Scientist: The target is a Bacteroides protein containing a polymerase beta nucleotidyltransferase domain, and the binder is a nanobody.

The target sequence is MNRVLWQQYGLSEINGKRIMDVFSRFSEVQEAVLFGSRAKGNYRQGSDIDIAVKGTVSKDVLSALLVAFDETVLPYFVDIVVYDHIKNIALKEHIDRVGICIYSAL

The starting nanobody is QVQLVETGGGLVQPGGSLRLSCTASGFTFSTGMMTWYRQAPGKQRELVAVISRKYGYENYTDSVRGRFTISRDNTKNMVYLQMNSLKPEDTAVYYCNVQKSRSWGQGTQVTVSS

Predicted starting complex, target first:
């Protein structure tokens, strides 16, 4: 997998590594897709990091992911949704349109 | 710095109900994840419930699913835990937490016994 250009999304390389390190601890996560303002390029300083995860991610795995990100020194809120559980069609279409794969287990 | 105050605990019989409240102050909570944890004597603190505002996400540990409901009032910077059908196994000190706060309140004791 090619390296993610974190600066393109307003994130430092070390913060990008912190994000990747969290996902690497969860075998249930097959892919993580950045979306929202950072993926669109209209983020502000301090914008949240919005991520959709794909794989066998139950609600309990999602809770563990959120807690794990909270325990990092990342200076941003990380908001995570499970792609296959999204009911909001507009959100799912947004992710499909602008989403950037930032992590893949394979 | 965030200050957290948990209230609403008490002694109840099995099958009873309690509503816990958490007041958070010290910075903006409008976007952060909020959680309830509990710790029984001699056990590790465990996650009970999570609410995240942005995508309408809430979740519960299996032992409380269907019995407990987390909610929040953004105008008051409060989070609640409605606890129904209480069991002796729910006996613990309950703590709320706010994303990135890195602080804990004193908690509120819930005791369920007949």
């Amino acid at each position: 997998m090619n390296r993610v250009l974190w600066q393109q999304y307003g994130l430092s390389e070390i913060n990008g590594k912190r994000i990747m390190d969290v996902f690497s601890r969860f075998s249930e996560v097959q892919e993580a897709v950045l979306f929202g303002s950072r993926a669109k390029g209209n983020y502000r300083q301090g914008s949240d990091i919005d991520i959709a995860v794909k794989g066998t991610v139950s609600k309990d795995v999602l809770s563990a992911l959120l807690v794990a990100f909270d325990e990092t020194v990342l200076p941003y809120f990380v908001d995570i949704v499970v792609y296959d559980h999204i009911k909001n069609i507009a959100l799912k279409e947004h992710i499909d349109r602008v989403g950037i794969c930032i992590y893949s287990a394979l | 710095q965030v200050q957290l105050v948990e209230t609403g605990g008490g002694l109840v019989q099995p099958g009873g109900s309690l509503r816990l409240s958490c007041t958070a102050s010290g910075f903006t909570f409008s976007t952060g994840m909020m959680t309830w944890y509990r710790q029984a004597p001699g056990k590790q603190r465990e996650l009970v419930a999570v609410i995240s505002r942005k995508y309408g996400y809430e979740n519960y540990t299996d032992s409380v699913r269907g019995r407990f409901t987390i909610s929040r009032d953004n105008t008051k910077n409060m989070v609640y835990l409605q606890m129904n059908s209480l069991k002796p196994e729910d006996t613990a000190v309950y703590y709320c937490n706010v994303q990135k706060s890195r602080s804990w309140g004193q908690g509120t004791q819930v005791t369920v016994s007949s």

What does the site look like?

Colleague: The target offers an acidic cluster of Asp48, Asp50 and Asp79, with Phe35 and Val81 nearby. A helical stretch presents Lys59, Leu62, Ser63, Leu66 and Asp70, and the loop after it carries Thr72, Leu74 and Phe77. The nanobody's CDR2 meets the cluster and the helix, while CDR3 lies against Asp70 and the loop. Numbering is sequential along each chain, not by an antibody scheme. All structures and effects here come from computational prediction, not measurement.

Scientist: Each step edits the parent, meaning the best nanobody so far. What comes of glycine in place of Thr31, in CDR1?

Colleague: The modelled interface improves, and this becomes the parent. Thr31 rests against the target's Phe77, whereas glycine makes no lasting contact. The binder's Lys100 loses its contact with that ring, but its Arg53 now lies against it and forms salt bridges with the target's Asp48 and Asp79. Removing the side chain may give the arginine room.

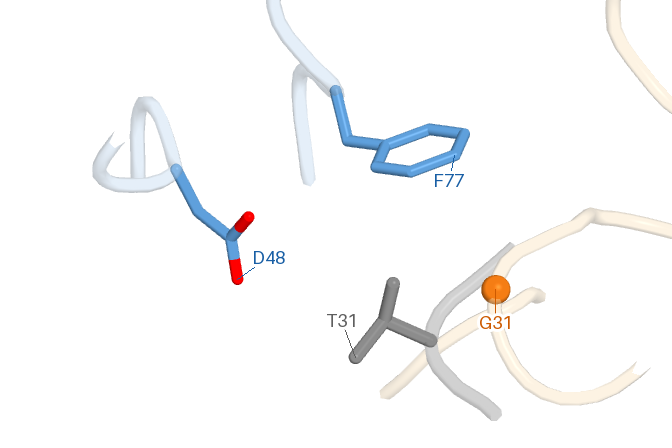
Glycine in place of Thr31 near the target's Asp48 and Phe77, with the old side chain gray, the new residue orange and target residues blue. Here and below, any dashes link polar atoms that lie close in one sampled model; some don't hold up in repeat predictions, and the text doesn't count them.

Scientist: And lysine in place of Gln99, in CDR3?

Colleague: Predicted binding is reduced, so the parent stays. Lysine keeps glutamine's packing against the target's Asp70 and Phe77 and adds hydrogen bonds to the backbone of Phe69, Thr72 and Leu74. However, the binder's Arg53 loses Phe77 and Asp79, which may outweigh those gains.

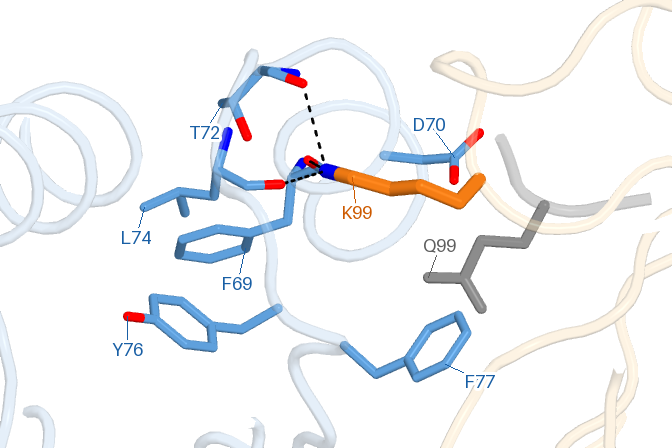
Lysine in place of Gln99, with the target's Phe69, Asp70, Thr72, Leu74 and Phe77.

Scientist: What about lysine in place of Arg53 together with threonine in place of Tyr57, both in CDR2?

Colleague: The modelled interface deteriorates sharply, and neither edit is kept. Lysine holds the salt bridge to the target's Asp48 but lacks arginine's contacts with Asp79 and Phe77. Tyrosine lies along the target's Lys59 and Leu62, while the shorter threonine reaches only Leu62. Either edit, or both, could be responsible.

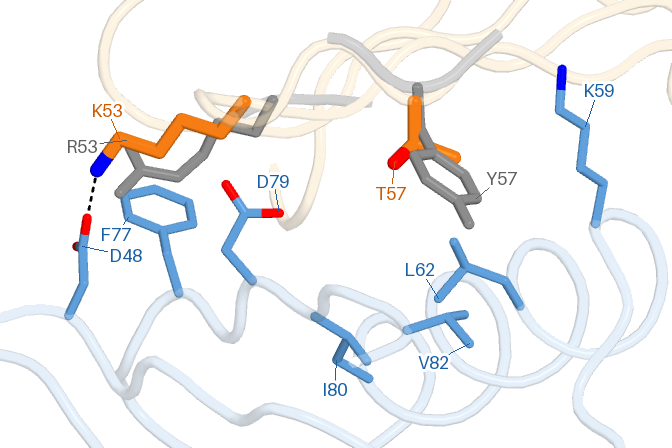
Lysine in place of Arg53 and threonine in place of Tyr57, with the target's Asp48, Lys59, Leu62, Phe77 and Asp79.

Scientist: How does arginine in place of Tyr57 fare?

Colleague: It is predicted to impair binding severely and is dropped. The side chain leaves the target's Lys59 and Leu62 for Val81, and the binder's Arg53 loses its bridge to Asp79. A positive charge probably suits neither the greasy leucine nor the neighbouring lysine.

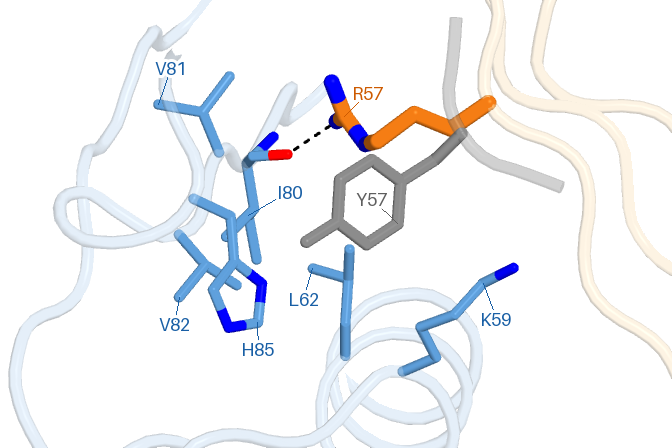
Arginine in place of Tyr57, with the target's Lys59, Leu62 and Val81.

Scientist: And phenylalanine in place of Tyr57?

Colleague: This design is predicted to bind more tightly and takes over as the parent. The ring keeps the target's Lys59 and Leu62 and also settles against Ser63 and Leu66. Without the hydroxyl, it seems to fit the helix surface more fully.

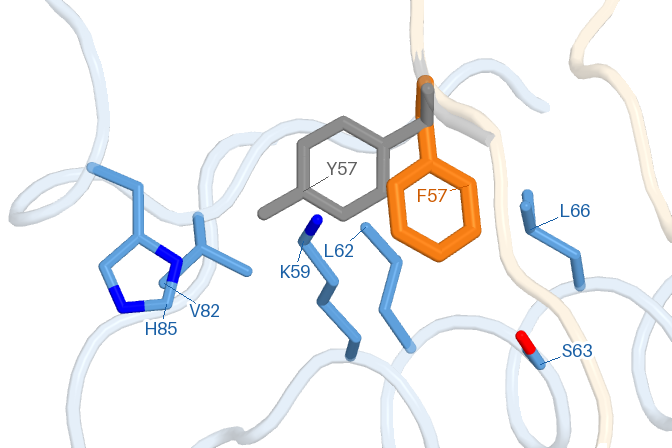
Phenylalanine in place of Tyr57, with the target's Lys59, Leu62, Ser63 and Leu66.

Scientist: What happens with isoleucine in place of Phe57?

Colleague: The predicted effect is strongly negative, so phenylalanine stays. Of the ring's contacts along the target helix, only Leu62 survives. Being hydrophobic is evidently not enough, and isoleucine may be too short or branch too near its backbone to cover this surface.

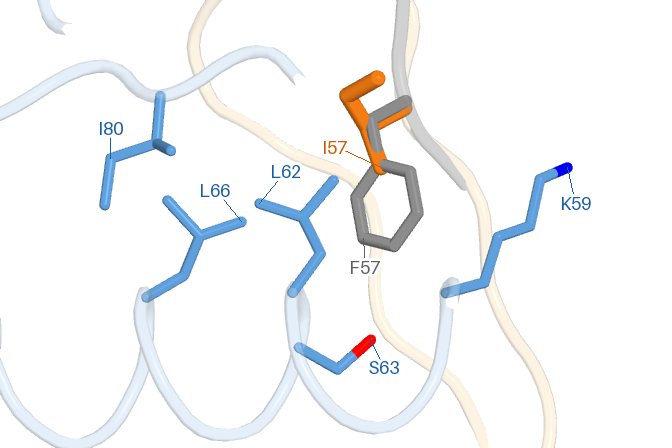
Isoleucine in place of Phe57, with the target's Lys59, Leu62, Ser63 and Leu66.

Scientist: In CDR1, what about asparagine in place of Gly32?

Colleague: Predicted binding is reduced, and glycine remains. Either residue only grazes the target's Phe77, so the contacts don't explain the result.

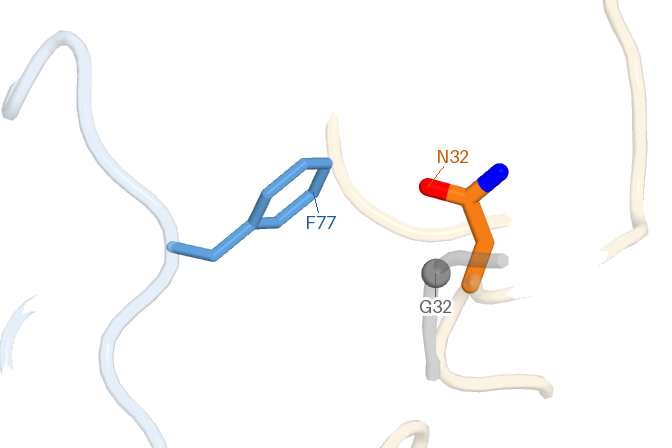
Asparagine in place of Gly32, with the target's Phe77.

Scientist: The next step pairs leucine in place of Phe57 with glutamate in place of Gln99. What follows?

Colleague: The modelled interface improves, and both edits enter the parent. Leucine covers the target's Lys59, Leu62 and Ser63 but not Leu66, and the binder's Met33 gains contact with Val67. Glutamate packs against the target's Asp70 and Phe77 as glutamine does, though it puts like charges close together. The binder's Lys54 also loses a bridge to Asp48, and its Lys100 loses hydrogen bonds to the target backbone. These contacts don't readily explain the gain, and neither edit can take the credit alone.

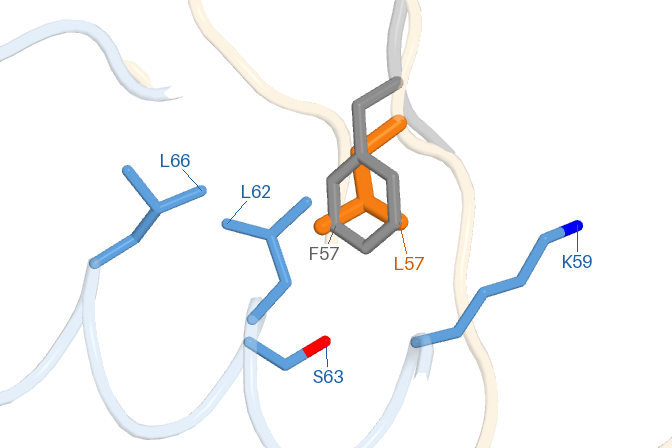
Leucine in place of Phe57, with the target's Lys59, Leu62, Ser63 and Leu66.

Scientist: What does serine in place of Phe29, in CDR1, do?

Colleague: The nanobody is predicted to bind much more weakly, and the edit is discarded. Phe29 has no stable contact with the target. Serine hydrogen-bonds to the target's Asp48, but the binder shifts position and its Arg53 loses Asp48 and Phe77. The phenylalanine may support the loop's shape from within.

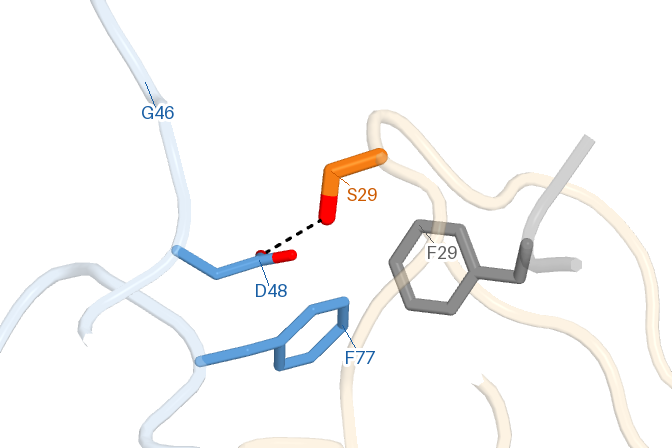
Serine in place of Phe29, with the old binder laid onto the new pose and the target's Gly46, Asp48 and Phe77.

Scientist: And tyrosine in place of Leu57, restoring the starting residue?

Colleague: That is predicted to impair binding, so leucine stays. Tyrosine keeps the target's Lys59 and Leu62, reaches Leu66, and hydrogen-bonds to Ser63 and the helix backbone. Those bonds may not repay the cost of taking a hydroxyl out of water, which would also fit phenylalanine's advantage over tyrosine.

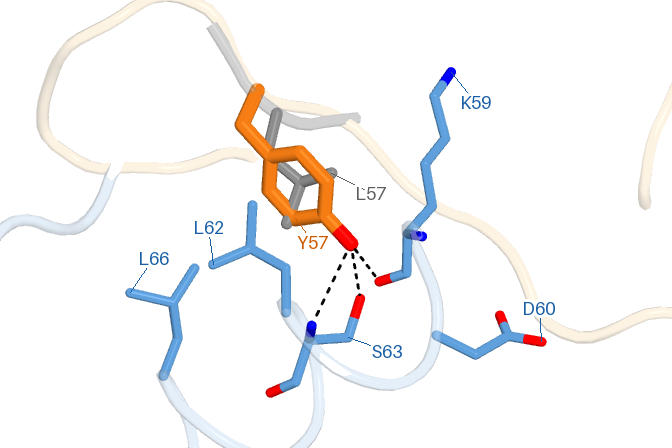
Tyrosine in place of Leu57, with the target's Lys59, Leu62, Ser63 and Leu66.

Scientist: What about aspartate in place of Lys54, in CDR2?

Colleague: The modelled interface deteriorates, and the parent is retained. Lysine forms a salt bridge with the target's Asp50 and lies against Asp79. Aspartate gives up that bridge and, despite a backbone hydrogen bond to Asp79, brings negative charge near both it and Asp48. The binder's Arg53 also loses Phe77 and Asp79. Repulsion from the cluster is a likely cause.

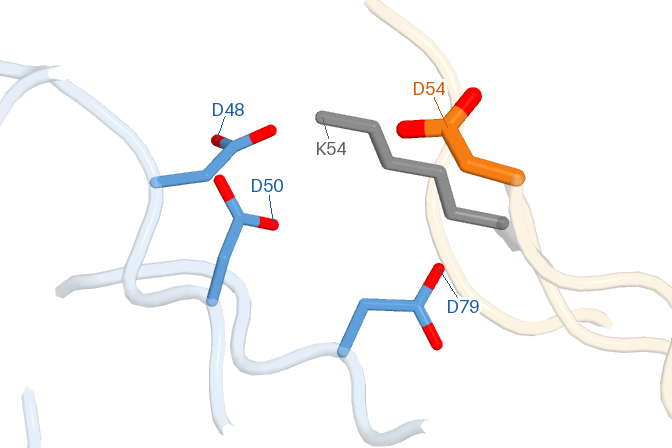
Aspartate in place of Lys54, with the target's Asp48, Asp50 and Asp79.

Scientist: How about isoleucine in place of Leu57?

Colleague: Predicted binding falls, and leucine is kept. Isoleucine again touches only the target's Leu62, losing Lys59 and Ser63, although the binder's Lys100 gains hydrogen bonds to the target backbone. The two residues are isomers, so this points to shape, with leucine's more distant branch reaching further along the helix.

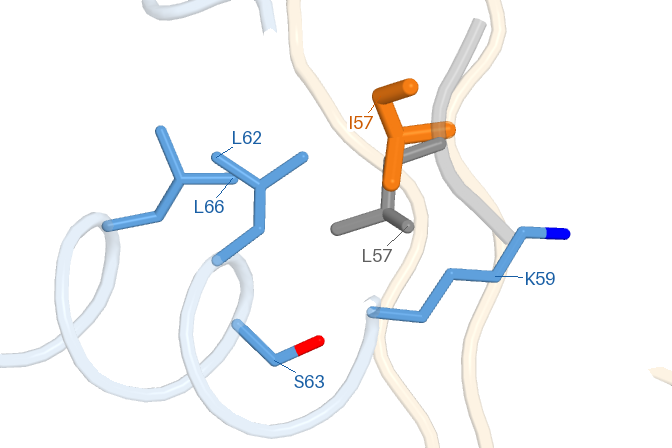
Isoleucine in place of Leu57, with the target's Lys59, Leu62, Ser63 and Leu66.

Scientist: And threonine in place of Glu99?

Colleague: The predicted effect is negative, so glutamate remains. Threonine keeps the target's Phe77 and removes the like-charge pairing with Asp70, but it also stops packing against Asp70. The binder's Lys100 picks up contacts there without rescuing the design. Reach may count for more than that repulsion, though the lysine result suggests length alone is insufficient.

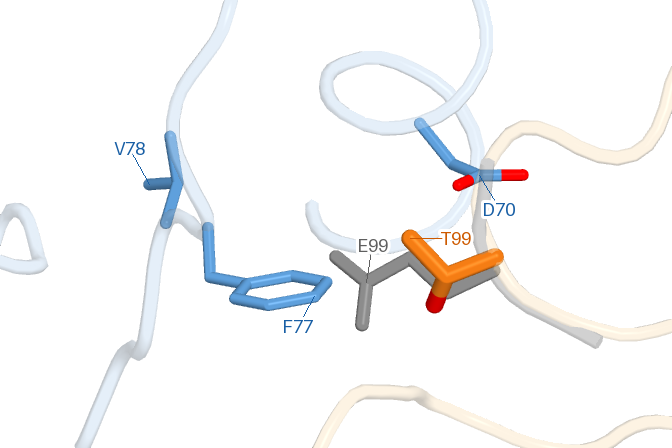
Threonine in place of Glu99, with the target's Asp70, Phe77 and Val78.

Scientist: What comes of threonine in place of Asn97, also in CDR3?

Colleague: Predicted binding is essentially unchanged, and the parent stands. Asparagine only brushes the target's Asp70 and threonine makes no regular contact, so there seems little to lose.

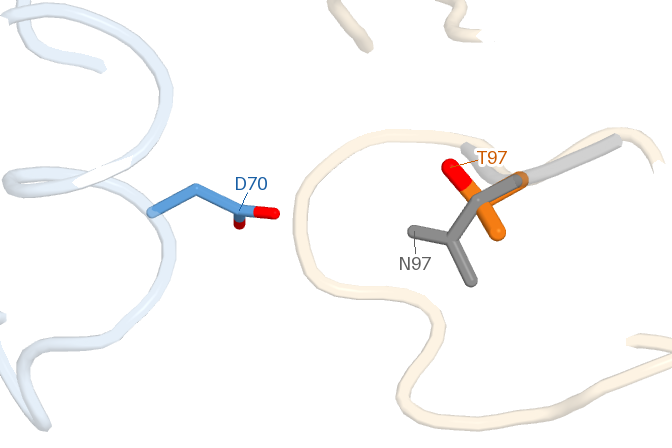
Threonine in place of Asn97, with the target's Asp70.

Scientist: And tyrosine in place of Arg102, further along that loop?

Colleague: The predicted effect is about neutral, and the edit is not adopted. Arginine hydrogen-bonds to the target backbone at Asp70 and Thr72, while tyrosine merely skims those residues and Leu74. The bonds appear to contribute little.

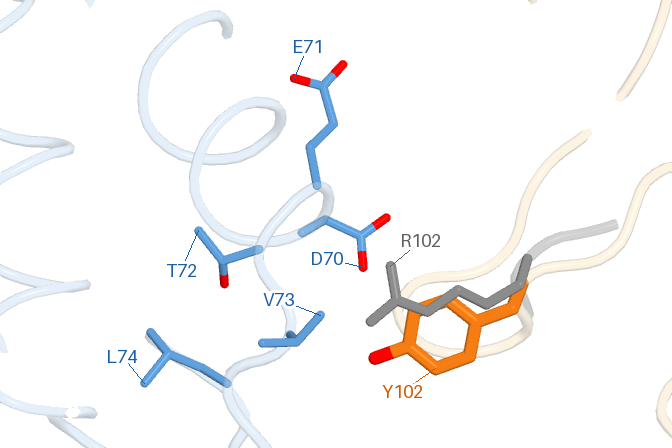
Tyrosine in place of Arg102, with the target's Asp70, Thr72 and Leu74.

Scientist: What about glutamate in place of Arg53?

Colleague: It is predicted to impair binding greatly, so arginine stays. The salt bridges to the target's Asp48 and Asp79 vanish along with the Phe77 contact, and glutamate finds no steady partner. The binder's Lys54 trades Asp50 for Asp79, and its Tyr55 loses Phe35 and Asp50. Reversing the charge seems to unsettle CDR2's whole hold on the acidic cluster.

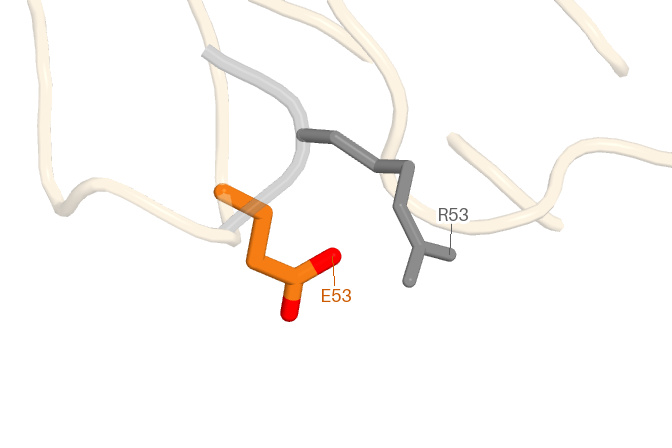
Glutamate in place of Arg53, with the old binder laid onto the new pose and no target residue close enough to be drawn.

Scientist: And histidine in place of Arg102?

Colleague: The modelled interface is about as good as before, and the parent is unchanged. Histidine loses the hydrogen bonds to the target's Asp70 and Thr72 and replaces them with nothing lasting. As with tyrosine, this suggests a tolerant position.

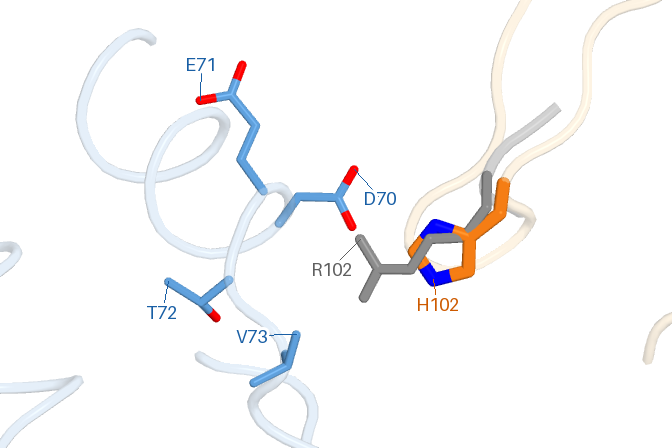
Histidine in place of Arg102, with the target's Asp70, Glu71, Thr72 and Val73.

Scientist: Which design is best overall?

Colleague: The one with glycine in place of Thr31, leucine in place of Tyr57 and glutamate in place of Gln99. It is predicted to bind far more tightly than the start, and its interface is modelled with confidence.

Its sequence is QVQLVETGGGLVQPGGSLRLSCTASGFTFSGGMMTWYRQAPGKQRELVAVISRKYGLENYTDSVRGRFTISRDNTKNMVYLQMNSLKPEDTAVYYCNVEKSRSWGQGTQVTVSS

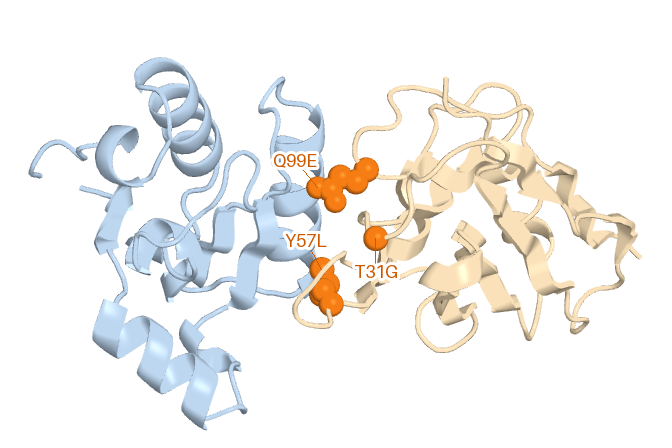
The whole final complex, with the target pale blue, the binder pale orange and the side chains that differ from the start as orange spheres.

Scientist: So what does this target want from a binder?

Colleague: The predictions favor positive side chains facing its acidic cluster: the binder's Arg53 against Asp48, Asp79 and Phe77, and its Lys54 against Asp50. Glycine at binder position 31 seems to let that arginine engage. Against the target helix, position 57 does best with leucine or phenylalanine, nonpolar residues that reach beyond Leu62. At position 99, glutamate is favored over threonine and glutamine over lysine, with both favored residues packing against the target's Asp70 and Phe77.

The binder's Met33, Tyr55, Asn59, Arg65 and Lys100 also contact the target, but they are never edited, so their preferences are unknown. Positions 97 and 102 tolerate the substitutions tried. The predictions argue against acidic residues at binder positions 53 and 54, against arginine or isoleucine at 57, and for leaving Phe29 and Gly32 in place even though they hardly meet the target.